Our target is a bacterial nucleotidyltransferase: MERLRLRYTDAKRALDTLKEILEKPFSIVVRDATIQRFEYTFEALWKFLKEYLKEQEGIISNSPKTCFRDAFSAGLLSEEEAVKFLEMTDDRNMTAHTYNENVAQILYKRINEHSVFMERLMQNIEKKWKLQG

Our starting binder is a nanobody, numbered sequentially along its chain: EVQLAESGGGLVEPGGSLRLSCAASGRTSSILLMGWGRQAPGKQRELVATISRVGYALYVDSVKGRFTISRDNAKNTVYLQMNSLKPEDTAVYYCNANRRLGDGSQEESWGQGTQVTVSS

Computed backbone of the complex, before any changes:
Amino acid sequence: MERLRLRYTDAKRALDTLKEILEKPFSIVVRDATIQRFEYTFEALWKFLKEYLKEQEGIISNSPKTCFRDAFSAGLLSEEEAVKFLEMTDDRNMTAHTYNENVAQILYKRINEHSVFMERLMQNIEKKWKLQG
Amino acid sequence: EVQLAESGGGLVEPGGSLRLSCAASGRTSSILLMGWGRQAPGKQRELVATISRVGYALYVDSVKGRFTISRDNAKNTVYLQMNSLKPEDTAVYYCNANRRLGDGSQEESWGQGTQVTVSS
């Protein structure tokens, strides 16, 4: 329970920083910071989801993709949302190559949509967590 | 140096399919990204798709869902499966490779290009 609350707080704070920078006009500095915030928000979010599934659903998931598939099975994600999170996982892995300007630009254009789905997942978890408590 | 050789271009009707191939030779062990760009008449070359050494792919929105990039590391070859082709896909398609040099800088290589024409 205390670890789950810490994971929740970390994920919420990370998502807030990502949402904040998405409101700023484009520059190469803003783009690169947006990608970095996407990176750590993705990590915080899937680790929160992993802890939630373990503590509240009895499901152990050992990778981001299995975690999002298990979230679909647990009713936290629709089929469409699960597909988006699997694609988001691939985009997260491609952040290692943002030294390539084309990769950085393509990822940047997608992160706003990713943040919308991240917020929906947070809300879905919050709703289900409240109903259990 | 990296040398890139494309093949598989041609003329196809709208809705048709083509598969492009590109073989890399030379200093291939340092290649991190392989991919495809395209240049339509009167336009600048744009990236279409790229794939990492471990198989993570990235596509521009205009081809996502229709094109699939894949990579055979043992053959140093990248493929582009193009389905549901549209006249707007008509372009010269260029193979692309990005390698990292010892000093941390990157080197980009482009092939000679292969023509893809989508026309009834």

All the structures and binding effects here are computed estimates, and none has been tested experimentally.

The first mutant puts asparagine in place of the binder's Leu33 and glutamine in place of Tyr56. Neither has contacts we can trust, since the starting design has no reliable pose. These swaps may make the binder less potent than the reference, our best design so far. The mutant cannot be placed reliably either, so we keep the start.

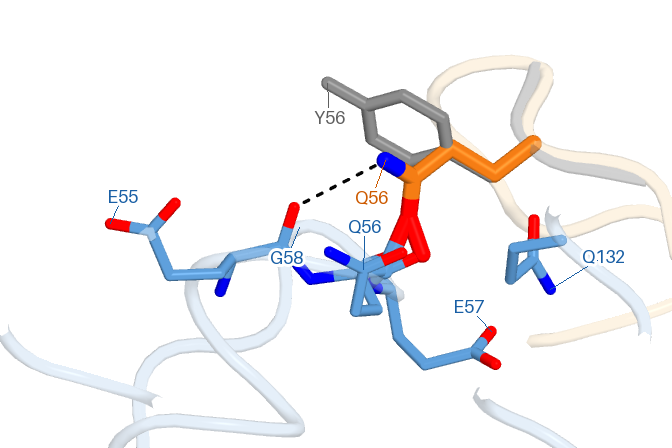
Glutamine (orange) in place of binder Tyr56 (gray, overlaid), with target Glu55, Gln56 and Glu57 in blue. Throughout, dashed lines are the polar contacts of just the one model drawn; the text follows the consensus of the predictions, so the two can differ.

Next come threonine in place of Ser52 in CDR2 and tyrosine in place of Gln106 in CDR3, again without earlier contacts to go on. Versus the reference, this mutant is predicted to bind far better. A credible pose appears, with Thr52 against the target's Met94 and Tyr106 against its Tyr99. Either could help by burying more surface, and both enter the reference.

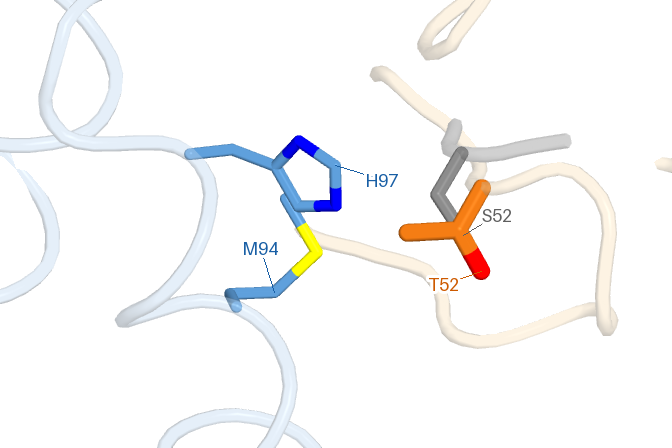
Threonine in place of Ser52, with target Met94 and His97.

Now take phenylalanine in place of Tyr56 and glutamine in place of Leu58, both in CDR2. Tyr56 hydrogen-bonds to the target's Asn93, while Leu58 covers its Met94, Val103 and Ile106. With these swaps, the binder is expected to hold much more loosely. No dependable pose remains, perhaps because a polar amide suits that greasy patch poorly, though the missing hydroxyl could also matter.

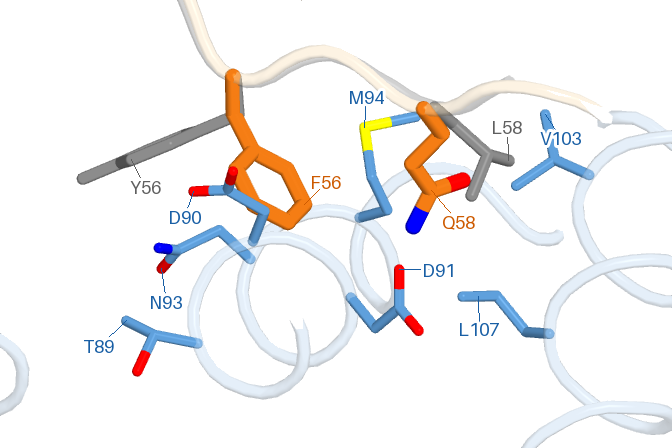
Phenylalanine and glutamine overlaid on binder Tyr56 and Leu58, with target Asn93, Met94 and Val103.

We try tyrosine in place of Leu33, phenylalanine in place of Tyr59 and glutamine in place of Tyr106. Leu33, in CDR1, touches the target's His97, the Tyr59 backbone hydrogen-bonds to its Arg110, and Tyr106 meets its Tyr99. Next to the reference, modeled binding is far worse. The pose becomes uncertain, with crowding at 33 and the lost ring at 106 both plausible causes.

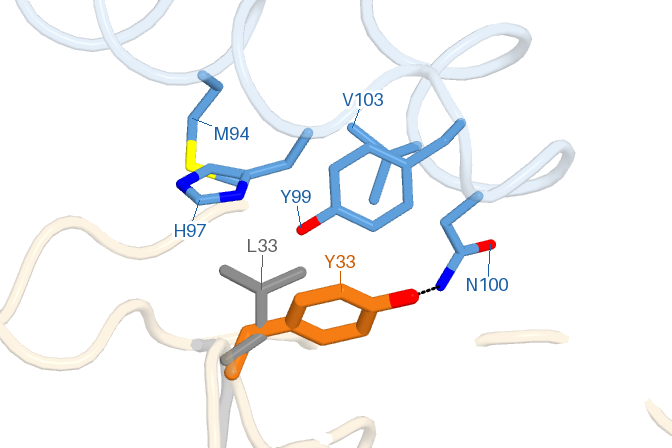
Tyrosine in place of Leu33, with target His97 and Tyr99.

Consider asparagine in place of Thr50, with arginine in place of both Tyr56 and Asn98. Thr50 grazes the target's Met94 and Val103, Tyr56 bonds to its Asn93, and Asn98 touches its Tyr99 and hydrogen-bonds to its Asn100. The computed result is a large loss of binding. Two long cationic side chains may be hard to accommodate, but no trustworthy pose shows us.

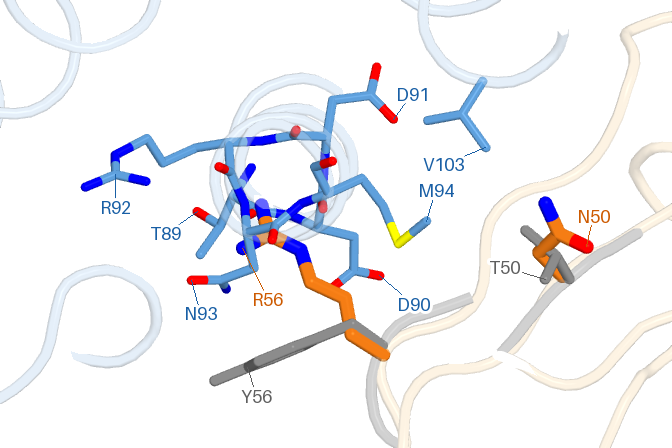
Asparagine and arginine overlaid on binder Thr50 and Tyr56, with target Asn93, Met94 and Val103.

Within CDR3, we put tyrosine in place of Asn98 and phenylalanine in place of Tyr106, both neighbors of the target's Tyr99. The predicted outcome is a loss of affinity. Both new rings touch that tyrosine, and Leu33 gains contacts, but hydrogen bonds to the target's Asn100 and Asn93 disappear. The extra packing may not repay those polar losses.

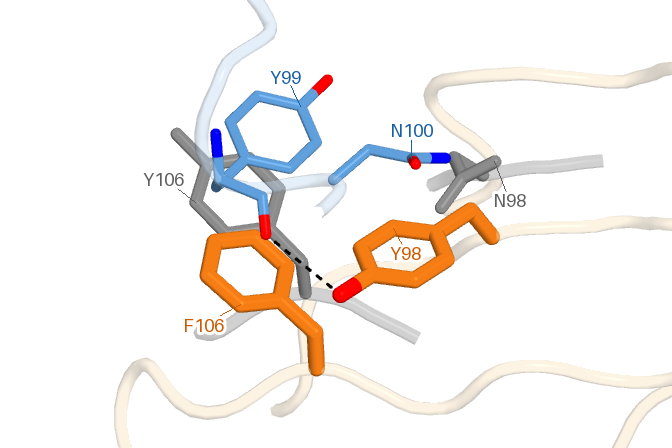
Tyrosine in place of Asn98 and phenylalanine in place of Tyr106, with target Tyr99 and Asn100.

What about isoleucine in place of Leu33, which rests on the target's His97? This swap may leave the binder far less potent than the reference. Isoleucine still touches that histidine, so the contacts don't explain the drop. Possibly branching nearer the backbone fits badly here.

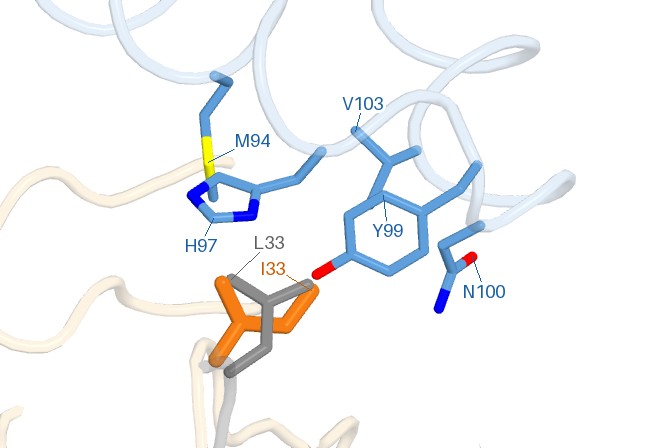
Isoleucine in place of Leu33, with target His97 and Tyr99.

Now we combine phenylalanine in place of Leu32, glycine in place of Leu33 and aspartate in place of Glu108. Both leucines touch the target's His97, Leu32 also reaches its Tyr99, and Glu108 brushes its Asn100. Versus the reference, the mutant is predicted to bind far worse. It finds no convincing pose, perhaps because glycine removes a packing side chain and loosens CDR1, though the three effects are entangled.

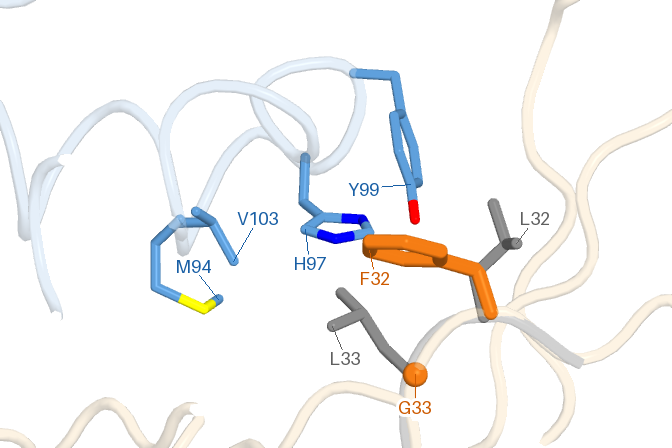
Phenylalanine and glycine overlaid on binder Leu32 and Leu33, with target His97 and Tyr99.

Next is aspartate in place of Thr52, which leans on the target's Met94. With this swap, the binder is expected to hold more tightly. Asp52 touches and hydrogen-bonds to the target's His97, a good partner for a carboxylate and the likely source of the gain. Meanwhile Leu33 reaches the target's Tyr99, and Tyr56 trades its hydrogen bond to target Asn93 for contact with target Met94. Asp52 joins the reference.

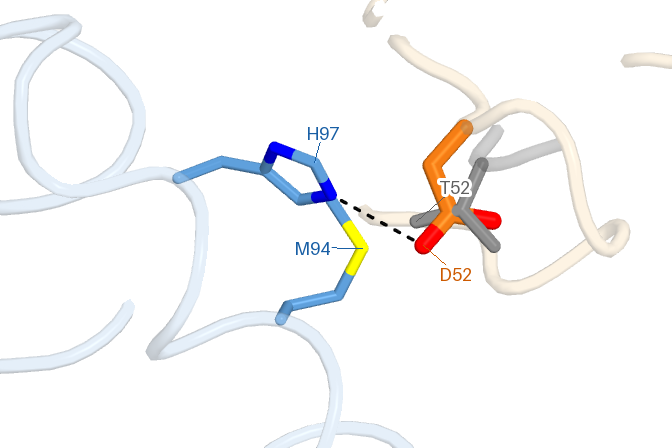
Aspartate in place of Thr52, with target Met94 and His97.

Then comes serine in place of Tyr56, which now lies across the target's Asp90, Asn93 and Met94. Next to the reference, this mutant is predicted to bind about equally well. Serine hydrogen-bonds to that asparagine and still touches the methionine, while Leu33 loses the target's Tyr99. The bond may offset the lost packing. We keep Tyr56.

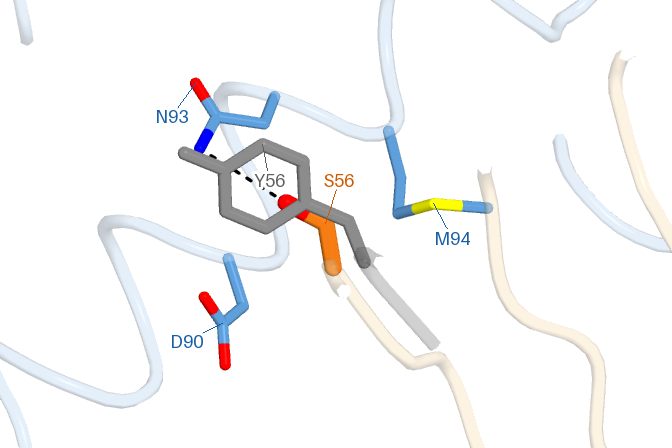
Serine in place of Tyr56, with target Asp90, Asn93 and Met94.

We turn to glutamate in place of Leu58, which sits among the target's Met94, Val103, Ile106 and Leu107. Computed binding shows a large loss relative to the reference. No reliable pose survives, probably because burying a charge against these hydrophobic helical residues is costly.

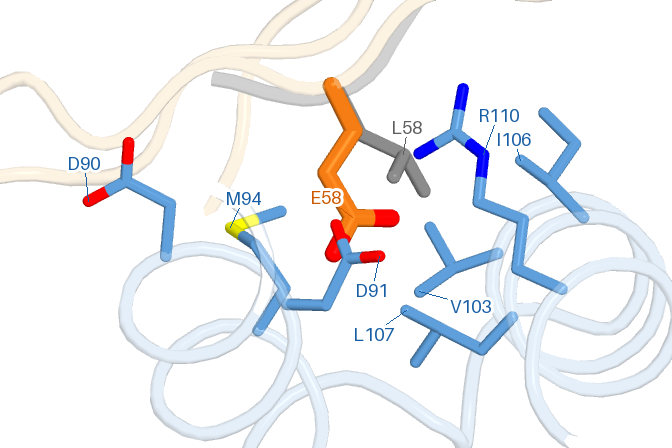
Glutamate overlaid on binder Leu58, with target Met94, Val103, Ile106 and Leu107.

Take threonine in place of Leu32 and serine in place of Tyr106, both touching the target's Tyr99. The prediction is a steep fall in affinity. Yet Thr32 hydrogen-bonds to that tyrosine, Ser106 still touches it, and the binder's Arg100 joins them. Small polar side chains presumably cover the ring less well.

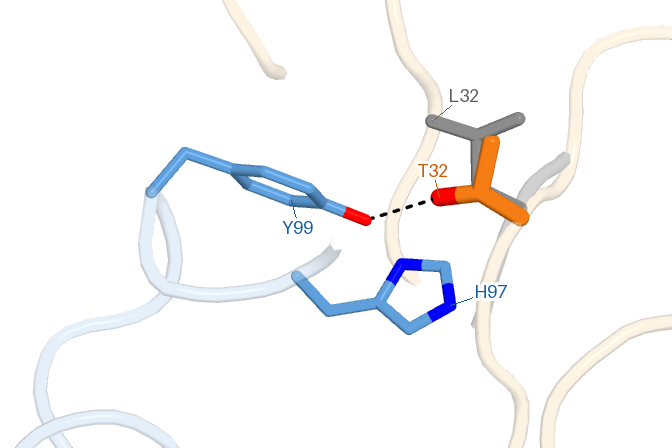
Threonine in place of Leu32, with target His97 and Tyr99.

Now we try only glutamine in place of Tyr106, beside the target's Tyr99. This may render the binder much less potent than the reference. Glutamine keeps the contact, but the binder's Leu33 and Asn98 both lose theirs with that tyrosine. This suggests that Tyr106 helps organize the packing around the target's loop.

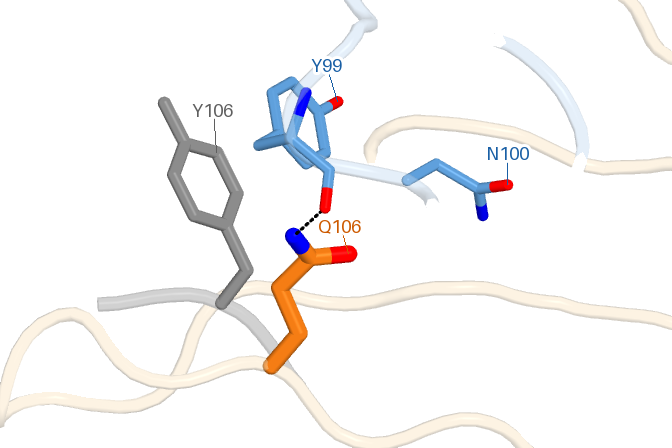
Glutamine in place of Tyr106, with target Tyr99 and Asn100.

In CDR2, we combine serine in place of Tyr56, isoleucine in place of Leu58 and leucine in place of Tyr59. The old residues meet, respectively, the target's Asn93 region, its hydrophobic patch and its Arg110. Versus the reference, this mutant is predicted to bind better. Ser56 hydrogen-bonds to target Asn93, Ile58 stays on the patch while exchanging target Val103 for Arg110, and Leu59 keeps the backbone bond. Serine alone is about neutral, so the gain may come from the other swaps or the combination. All three enter the reference.

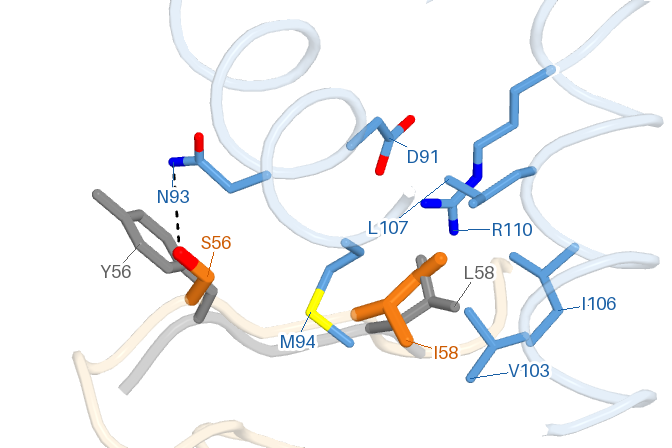
Serine in place of Tyr56 and isoleucine in place of Leu58, with target Asn93, Met94, Ile106 and Arg110.

Consider phenylalanine in place of both Leu32 and Leu33, with methionine in place of Asp52. The leucines touch the target's Tyr99, while Leu33 and Asp52 engage its His97. With these swaps, the expected grip is far looser. The pose is unresolved, and either bulky rings or the lost hydrogen bond could be responsible.

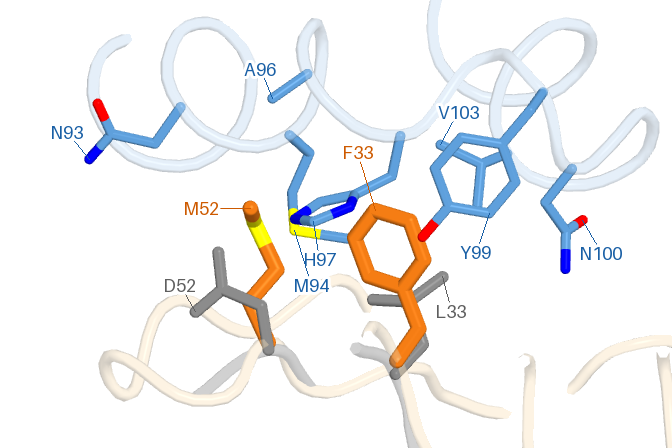
Phenylalanine and methionine overlaid on binder Leu33 and Asp52, with target His97 and Tyr99.

Next is arginine in place of Ile58, which contacts the target's Met94, Ile106, Leu107 and Arg110. Beside the reference, modeled binding is far worse. No credible pose emerges. The patch seems to reject either charge, and the target's Arg110 may add repulsion.

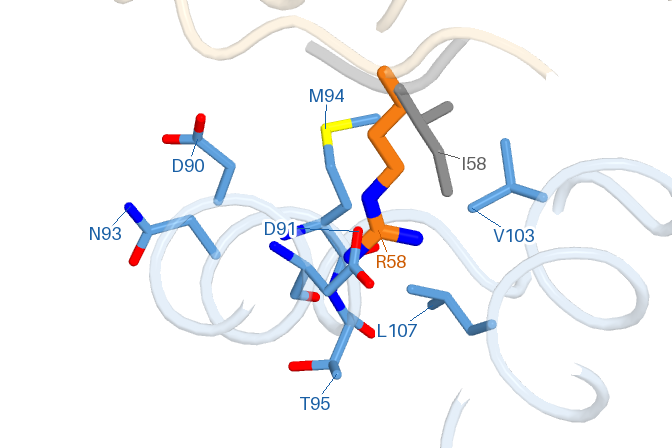
Arginine overlaid on binder Ile58, with target Met94, Val103 and Leu107.

We try serine in place of Leu33, with phenylalanine in place of both Ser56 and Tyr106. Leu33 touches the target's His97 and Tyr99, Ser56 bonds to its Asn93, and Tyr106 rests on its Tyr99. The computed result is a large loss of binding. Without a dependable pose we cannot assign blame, although reduced packing at 33 is a reasonable suspect.

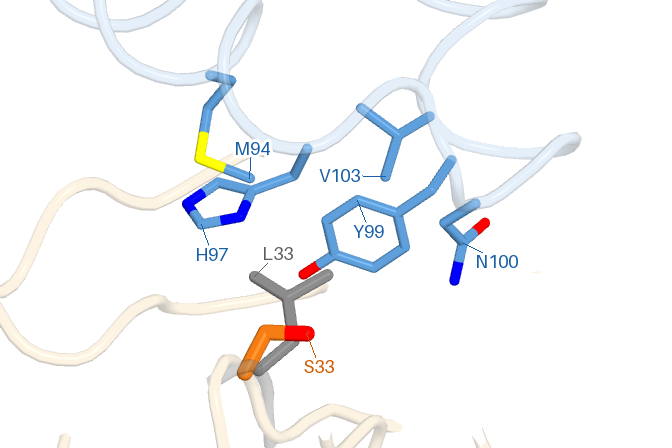
Serine overlaid on binder Leu33, with target His97 and Tyr99.

The best design carries Asp52, Ser56, Ile58, Leu59 and Tyr106, and is predicted to bind far better than the start, with a confidently modeled interface: EVQLAESGGGLVEPGGSLRLSCAASGRTSSILLMGWGRQAPGKQRELVATIDRVGSAILVDSVKGRFTISRDNAKNTVYLQMNSLKPEDTAVYYCNANRRLGDGSYEESWGQGTQVTVSS

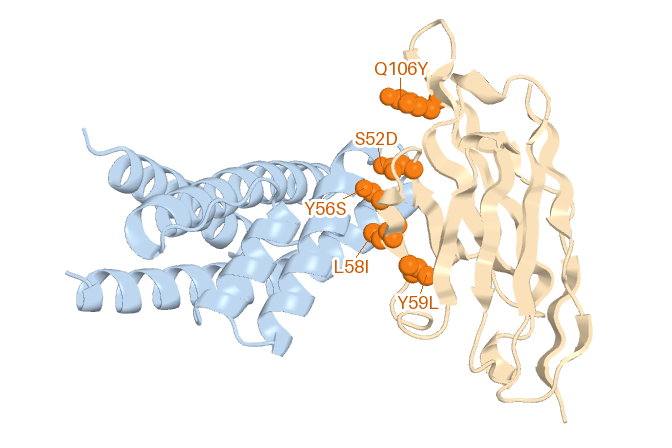
The final complex, with the target pale blue, the binder pale orange and side chains that differ from the start as orange spheres.

So what does this target want? Around its His97 and Tyr99, the predictions favor binder leucines at 32 and 33, asparagine at 98, tyrosine at 106, and aspartate at 52 to bond with the histidine. On its helical hydrophobic patch, they favor leucine or isoleucine at binder position 58. Position 56 accepts tyrosine or serine, and 59 bonds through its backbone. The binder's framework also takes part, with Leu47 and Val60 packing, and Asp61 and Lys64 forming salt bridges to the target's Arg110 and Glu87. The predictions argue against charge at 58, against trading the ring at 106 for a smaller polar side chain, and against reshaping Leu33, even to isoleucine.